The target is GreA, a bacterial transcription elongation factor.

Target sequence: MEKKVIYLTKQGYELMRKELEHAKKILYEEIPEKLKASKISGGDLRENKEYMYLQSEQQYYEREVRRLTSILEAAQIIPEEEIAADEIGIGSSFILQDMEIMESGNFTLVSPAEVDLENGKISVASPVGKALIGKHEGDEIKVDLPWGTTHFRVIAINK

Starting minibinder, 63 residues: QNRSGYIRLLIRLAKDYIAMLIELTKEADDDGDEEEKEDLKRELAKAIRLRERLIREDRRMRQ

This is the structural model for those sequences.
Amino acid sequence: MEKKVIYLTKQGYELMRKELEHAKKILYEEIPEKLKASKISGGDLRENKEYMYLQSEQQYYEREVRRLTSILEAAQIIPEEEIAADEIGIGSSFILQDMEIMESGNFTLVSPAEVDLENGKISVASPVGKALIGKHEGDEIKVDLPWGTTHFRVIAINK
Amino acid sequence: QNRSGYIRLLIRLAKDYIAMLIELTKEADDDGDEEEKEDLKRELAKAIRLRERLIREDRRMRQ
Repeated sequence: MEKKVIYLTKQGYELMRKELEHAKKILYEEIPEKLKASKISGGDLRENKEYMYLQSEQQYYEREVRRLTSILEAAQIIPEEEIAADEIGIGSSFILQDMEIMESGNFTLVSPAEVDLENGKISVASPVGKALIGKHEGDEIKVDLPWGTTHFRVIAINK
Repeated sequence: QNRSGYIRLLIRLAKDYIAMLIELTKEADDDGDEEEKEDLKRELAKAIRLRERLIREDRRMRQ
């Protein structure tokens, strides 16, 4: 059995841990209570629709809990003095340059639950996000996608 | 212009996110997890609409 190691900053680890706690609360506390309330309401058609929606939410959060747990179990927190300003982890803010069009932007690496591309929040689980973990200023990444290869450079890591 | 360049960069990142969602949707389909598949298809549709909006915005800025 092979386990990969994922190096995270302390801040990135704590953000992901909080997301896991949130997902667990929804999965193990809120959804069961909503299911109980749904049964009290009655009604075959309404009960079936609410049940199916809640079942769908339950399955989503089950997958999220498994994914986040796997990442955190493989995580190794690197001392802040070694990686704080010069290594990308979850929660990091950085300037990323596309080496093909030579355009830059400011981005934050976030959990999949907090992805917001319009506001520069890149999923740690996306191909680009995965490639950025552990990178330093000046490092380059190449990401192969079905519609082409993207080539990025980390210009700066913001504090 | 910085904003126009930023939008083109977002388009490439949207493509990256779409690639992830396509792969996850395929995995859910292979597992027979119909509810996860439908959730992912919903997210995928949202990501595609975002990419298309960004493409239109980029065209407007270049005219």

The site on GreA combines hydrophobic strand residues (F107, I122, F152) with loops carrying L117 and W147, and acidic side chains including D98, E103 and E118. The binder meets it mainly through helix 1, with support from helix 2.

Every structure and binding verdict here comes from computation rather than experiment. Each design mutates the reference, the best binder so far, and only improvements are carried forward.

## Design 1

Does D39N gain or lose affinity for the target? Neither; predicted affinity is about unchanged. Removing this helix 2 charge trades glancing contact with the target's S56 and Y60 for equally faint contact with R63 and R67.

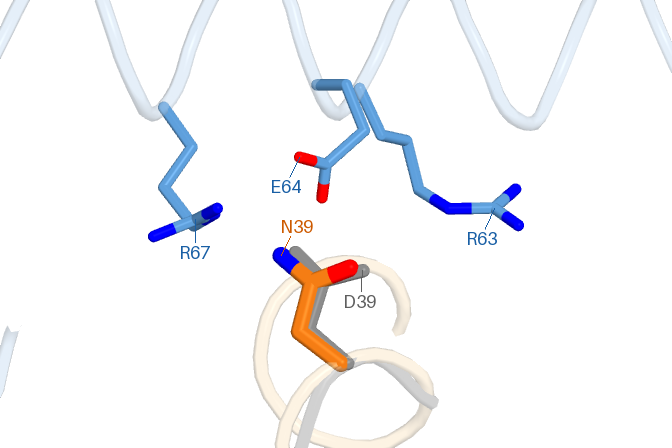
D39N is shown near target R63, E64 and R67, with the old side chain gray, the new one orange and target residues blue. Throughout, dashed lines are the polar contacts of just the one model drawn; the discussion ignores those that don't recur across predictions.

## Design 2

Is it fair to call G5H with E35Q a better binder? No, it is predicted to be about equal. Loop position 5 still only grazes the target's E103. Helix 2 position 35 leaves target Q59, while the binder's R8 gains a backbone hydrogen bond to E103, which may compensate.

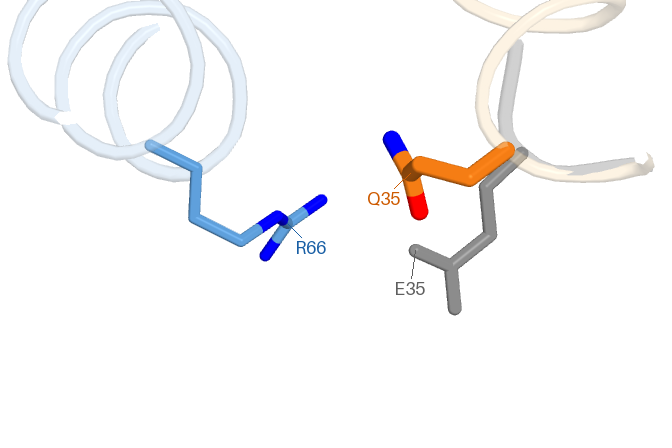
E35Q is shown with target R66.

## Design 3

Is M20W going to bind worse? No, about equally in the prediction. On helix 1, tryptophan keeps methionine's contacts with the target's A125 and S126 and also reaches S123 and P127. The large ring seems to fit, but the binder's L9 and L50 lose contact with target F152 and L117, respectively.

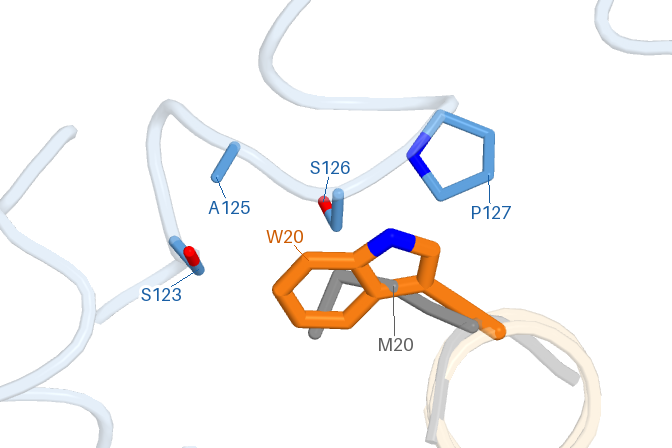
M20W is shown with target S123, A125, S126 and P127.

## Design 4

Does I22L raise or lower affinity? Neither, as modelled. This helix 1 isoleucine only brushes the target's W147, and leucine makes no lasting contact, so little seems to be at stake.

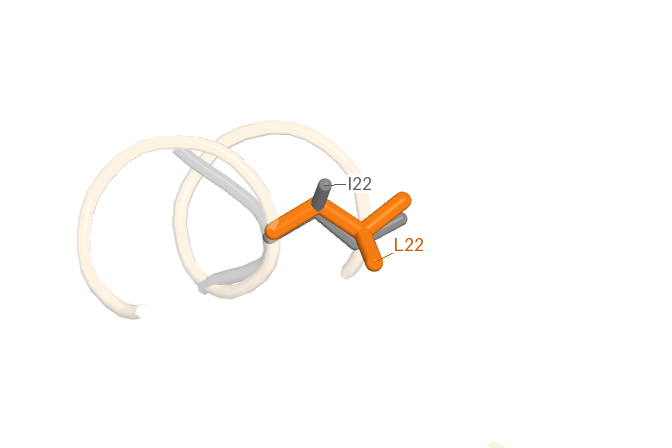
I22L is shown with no target residue close enough to draw.

## Design 5

Does M20I make a better binder than the reference? No, it is predicted to bind worse. Isoleucine keeps the target's S126 and picks up P127 but gives up A125. Methionine and tryptophan both reach A125, suggesting that a shorter side chain, branched near the backbone, suits this spot less well.

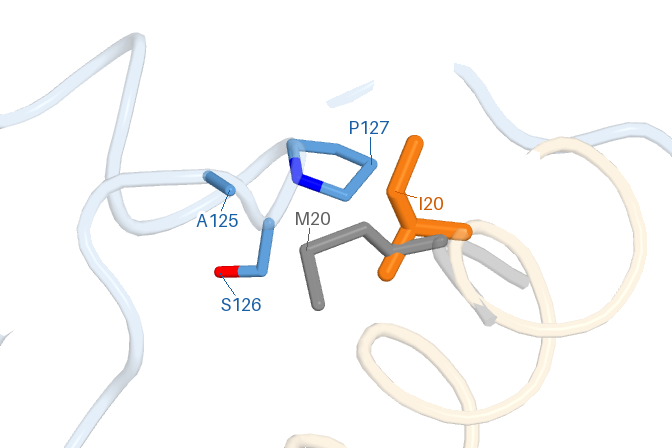
M20I is shown with target A125, S126 and P127.

## Design 6

Will L9H weaken binding? Yes, predicted binding is worse. This helix 1 leucine rests against the target's S104, F107 and F152. Histidine keeps those neighbours, touches D98 and hydrogen-bonds to the backbone of L96. The added contacts probably fail to repay the cost of burying a polar ring in a hydrophobic patch.

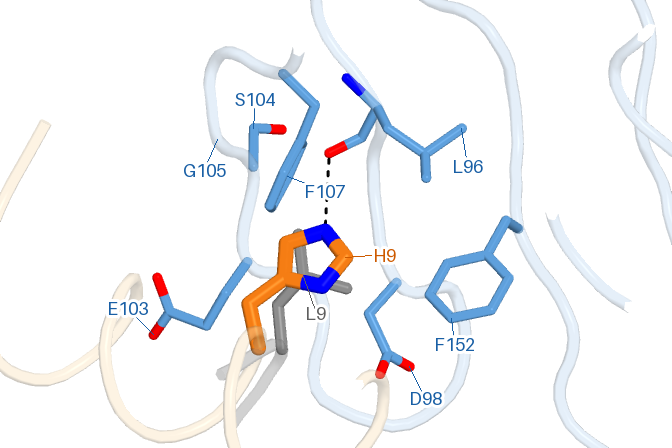
L9H is shown with target residues including L96, D98, S104, F107 and F152.

## Design 7

Do Y6M and A14T together gain or lose affinity? Neither; computed affinity stays about level. In the binder's opening loop, methionine keeps tyrosine's contact with target F107 but not G105. On helix 1, threonine settles against target L117, which alanine only skims, while the binder's L50 loses that contact. Gains and losses may cancel.

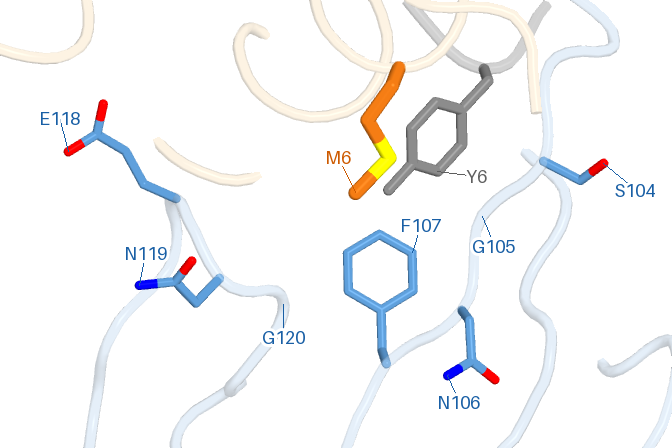
Y6M is shown with target residues including S104, G105 and F107.

## Design 8

Can D33G be called an improvement? No, its modelled binding is about equal. Neither aspartate nor glycine at this binder loop position stays in touch with the target.

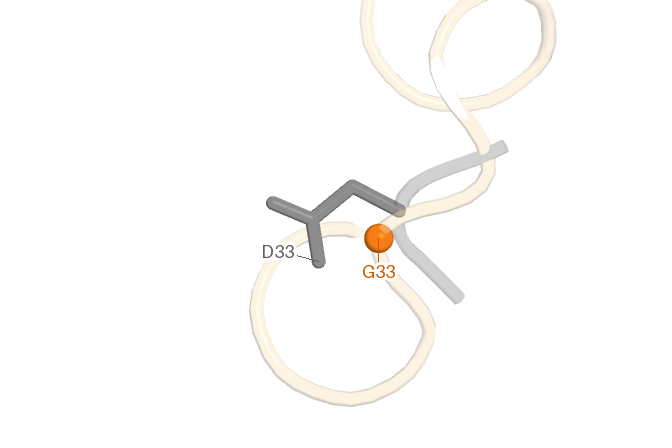
D33G is shown with no target residue within drawing range.

## Design 9

Is K15E going to bind worse? No, it is predicted to bind better, and it becomes the reference. Both side chains lie against the target's W147 from helix 1, so the direct contact does not explain the gain.

Among other shifts, the binder's R51 now reaches W147 as its A19 leaves that ring, and its R8 and M20 gain target I101 and S123, respectively. Replacing a positive charge with a negative one may help the positive R51 approach.

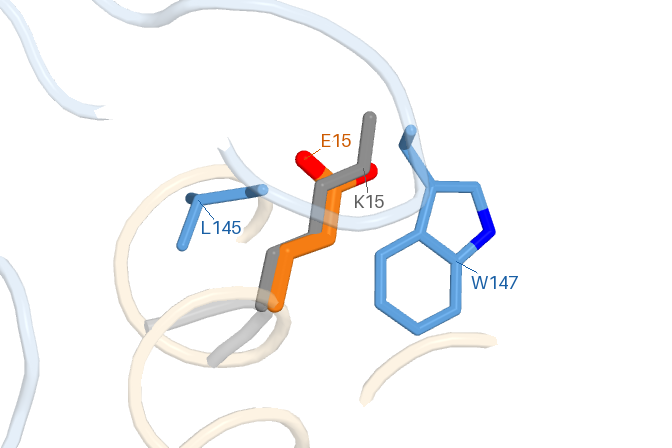
K15E is shown with target L145 and W147.

## Design 10

Does adding E23D to the K15E reference raise or lower affinity? Neither, by prediction. The helix 1 side chain shortens but keeps its charge, and neither version engages the target.

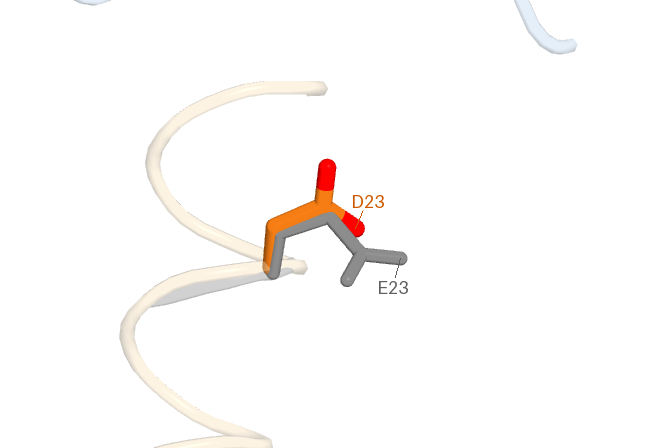
E23D is shown with no target residue near enough to draw.

## Design 11

Do Y6L and A19L make a better binder? No, the pair is predicted to bind worse. Leucine at position 6 abandons tyrosine's packing against target G105 and F107 and merely grazes S104. On helix 1, leucine at 19 keeps target P127 and adds P146. Losing F107 is a plausible cause, since the tolerated methionine at 6 retains it, but neither mutation is tested alone.

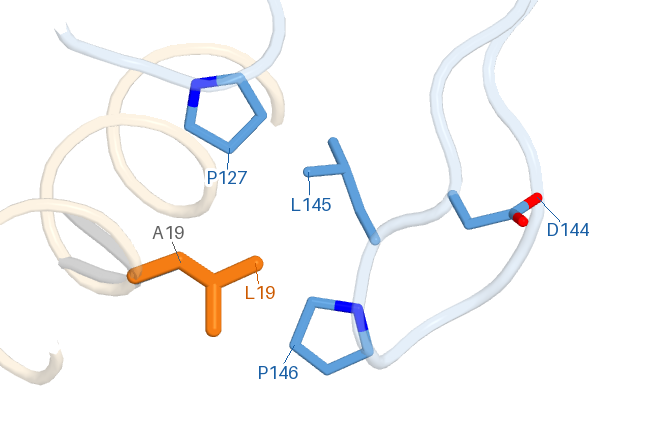
A19L is shown with target P127, D144, L145 and P146.

## Design 12

Will D16I with R51A bind worse? Yes, worse as modelled. From helix 1, aspartate hydrogen-bonds to the target's S126 and the backbone of V128. Isoleucine sits against P127, V128, L145 and F152, but its side chain cannot make those bonds. Alanine at 51, on helix 2, also gives up target W147. Either loss, or both, could be responsible.

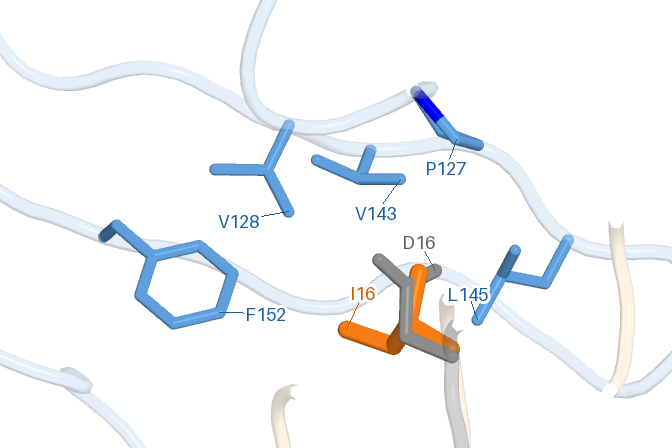
D16I is shown with target P127, V128, V143, L145 and F152.

## Design 13

Do R51M and R53V gain or lose affinity? They lose a great deal of predicted affinity. Helix 2 gives up both R51's packing against target W147 and R53's salt bridge to target E118, and neither replacement holds a contact. The arginines' reach and charge appear valuable, though their shares of the loss cannot be separated.

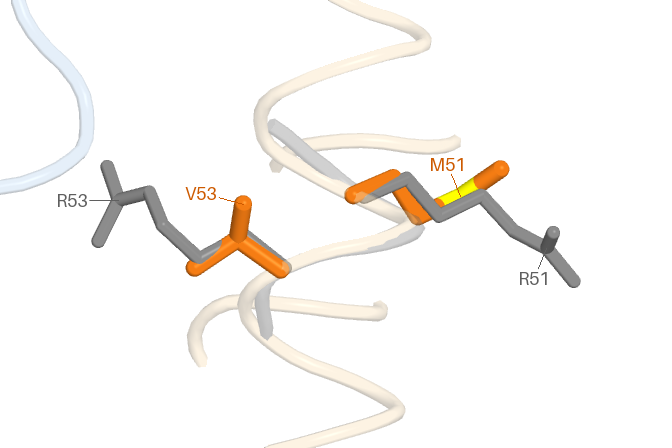
R51M and R53V are shown with no target residue close enough to draw.

## Design 14

Is D30E a better binder than the reference? No, it is expected to be about equal. Lengthening this acidic helix 1 side chain still leaves it without a steady partner on the target.

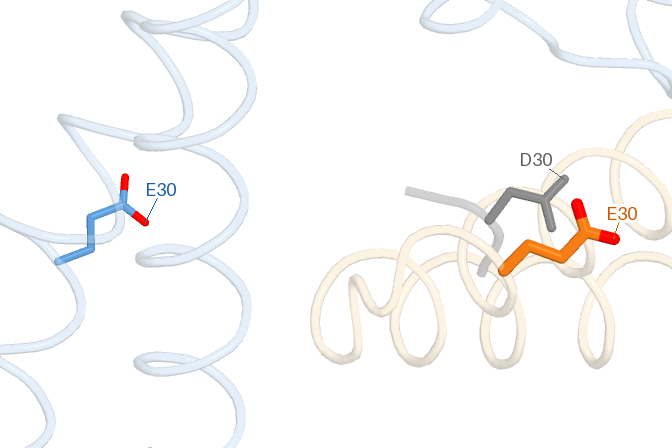
The binder's D30E is shown with the target's own E30.

## Design 15

Is E27Q going to weaken binding? No, computed binding is much the same. Charged or neutral, this helix 1 position makes no sustained contact with the target.

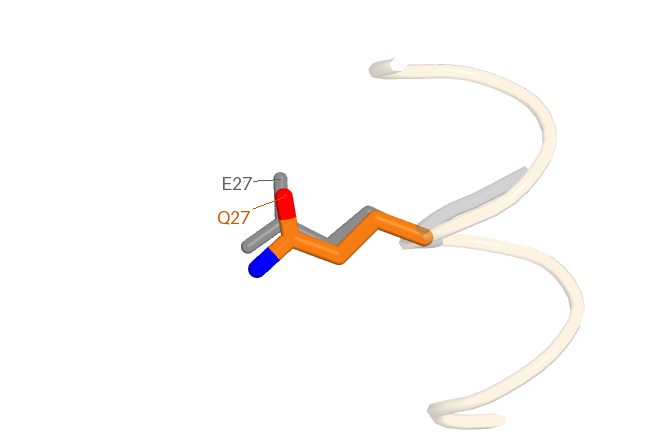
E27Q is shown with no target residue within drawing range.

## Design 16

Does A14L gain or lose affinity? It loses heavily in the prediction. Leucine presses against the target's L117, which alanine only brushes, while the binder's L50 loses L117 and its I18 loses target W147. The extra bulk may disturb how the helices sit. The smaller threonine in design 7 is tolerated even with L50's contact gone, so that loss alone does not explain the drop.

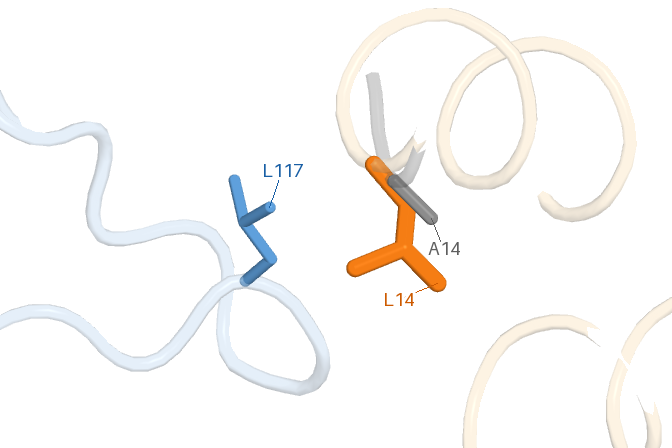
A14L is shown with target L117.

## Design 17

Is it fair to call G5K with L24F a better binder? Yes, it is predicted to bind better and becomes the reference. On helix 1, phenylalanine reaches the target's P112, where leucine has no steady contact, and aromatic rings often pack well against proline.

Lysine at 5, like glycine, only grazes target E103. Nearby, however, the binder's I7 and R8 gain backbone hydrogen bonds to E103, and its R3 forms a salt bridge with target E118. Either mutation, or both, may supply the gain.

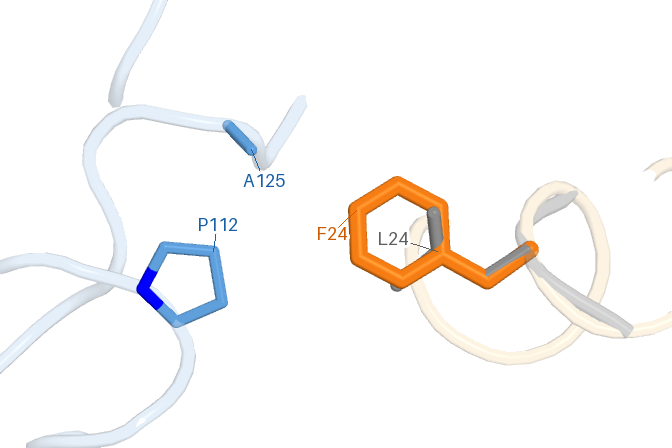
L24F is shown with target P112 and A125.

## What does this target want from a binder?

The best design overall is design 17, carrying G5K, K15E and L24F. It is predicted to bind far better than the start, and its interface is modelled with confidence.

Final sequence: QNRSKYIRLLIRLAEDYIAMLIEFTKEADDDGDEEEKEDLKRELAKAIRLRERLIREDRRMRQ

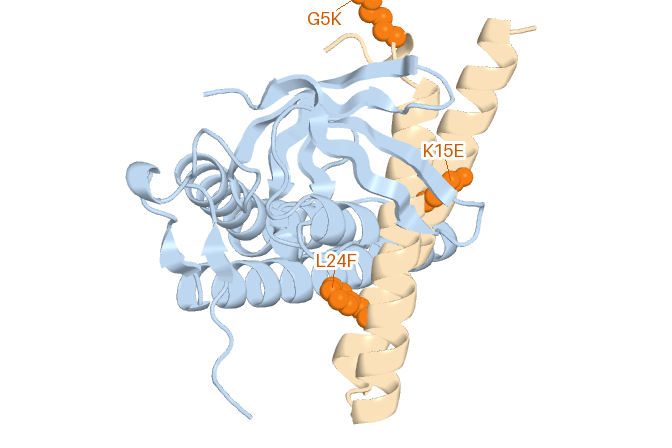
The final complex is shown with the target pale blue, the binder pale orange and side chains that differ from the start as orange spheres.

The predictions favor a hydrophobic binder face over the target's strands, with Y6, L9, L10 and L13 gathered around target F107. Further along, they favor a side chain at 20 long enough to reach target A125, such as methionine or tryptophan, and possibly an aromatic ring at 24 against target P112.

Around that core, they favor glutamate over lysine at binder position 15, the only improvement traced to a single mutation. The best design also keeps D16 hydrogen-bonded to target S126 and V128, R51 against target W147, and R53 paired with target E118, though the evidence for each comes from double mutations.

The changes to avoid, as predicted, are histidine at binder position 9, isoleucine at 20, leucine's bulk at 14, and probably any replacement at 6 that lets go of target F107. Mutations at the peripheral binder positions 22, 23, 27, 30, 33 and 39 leave predicted binding about where it is.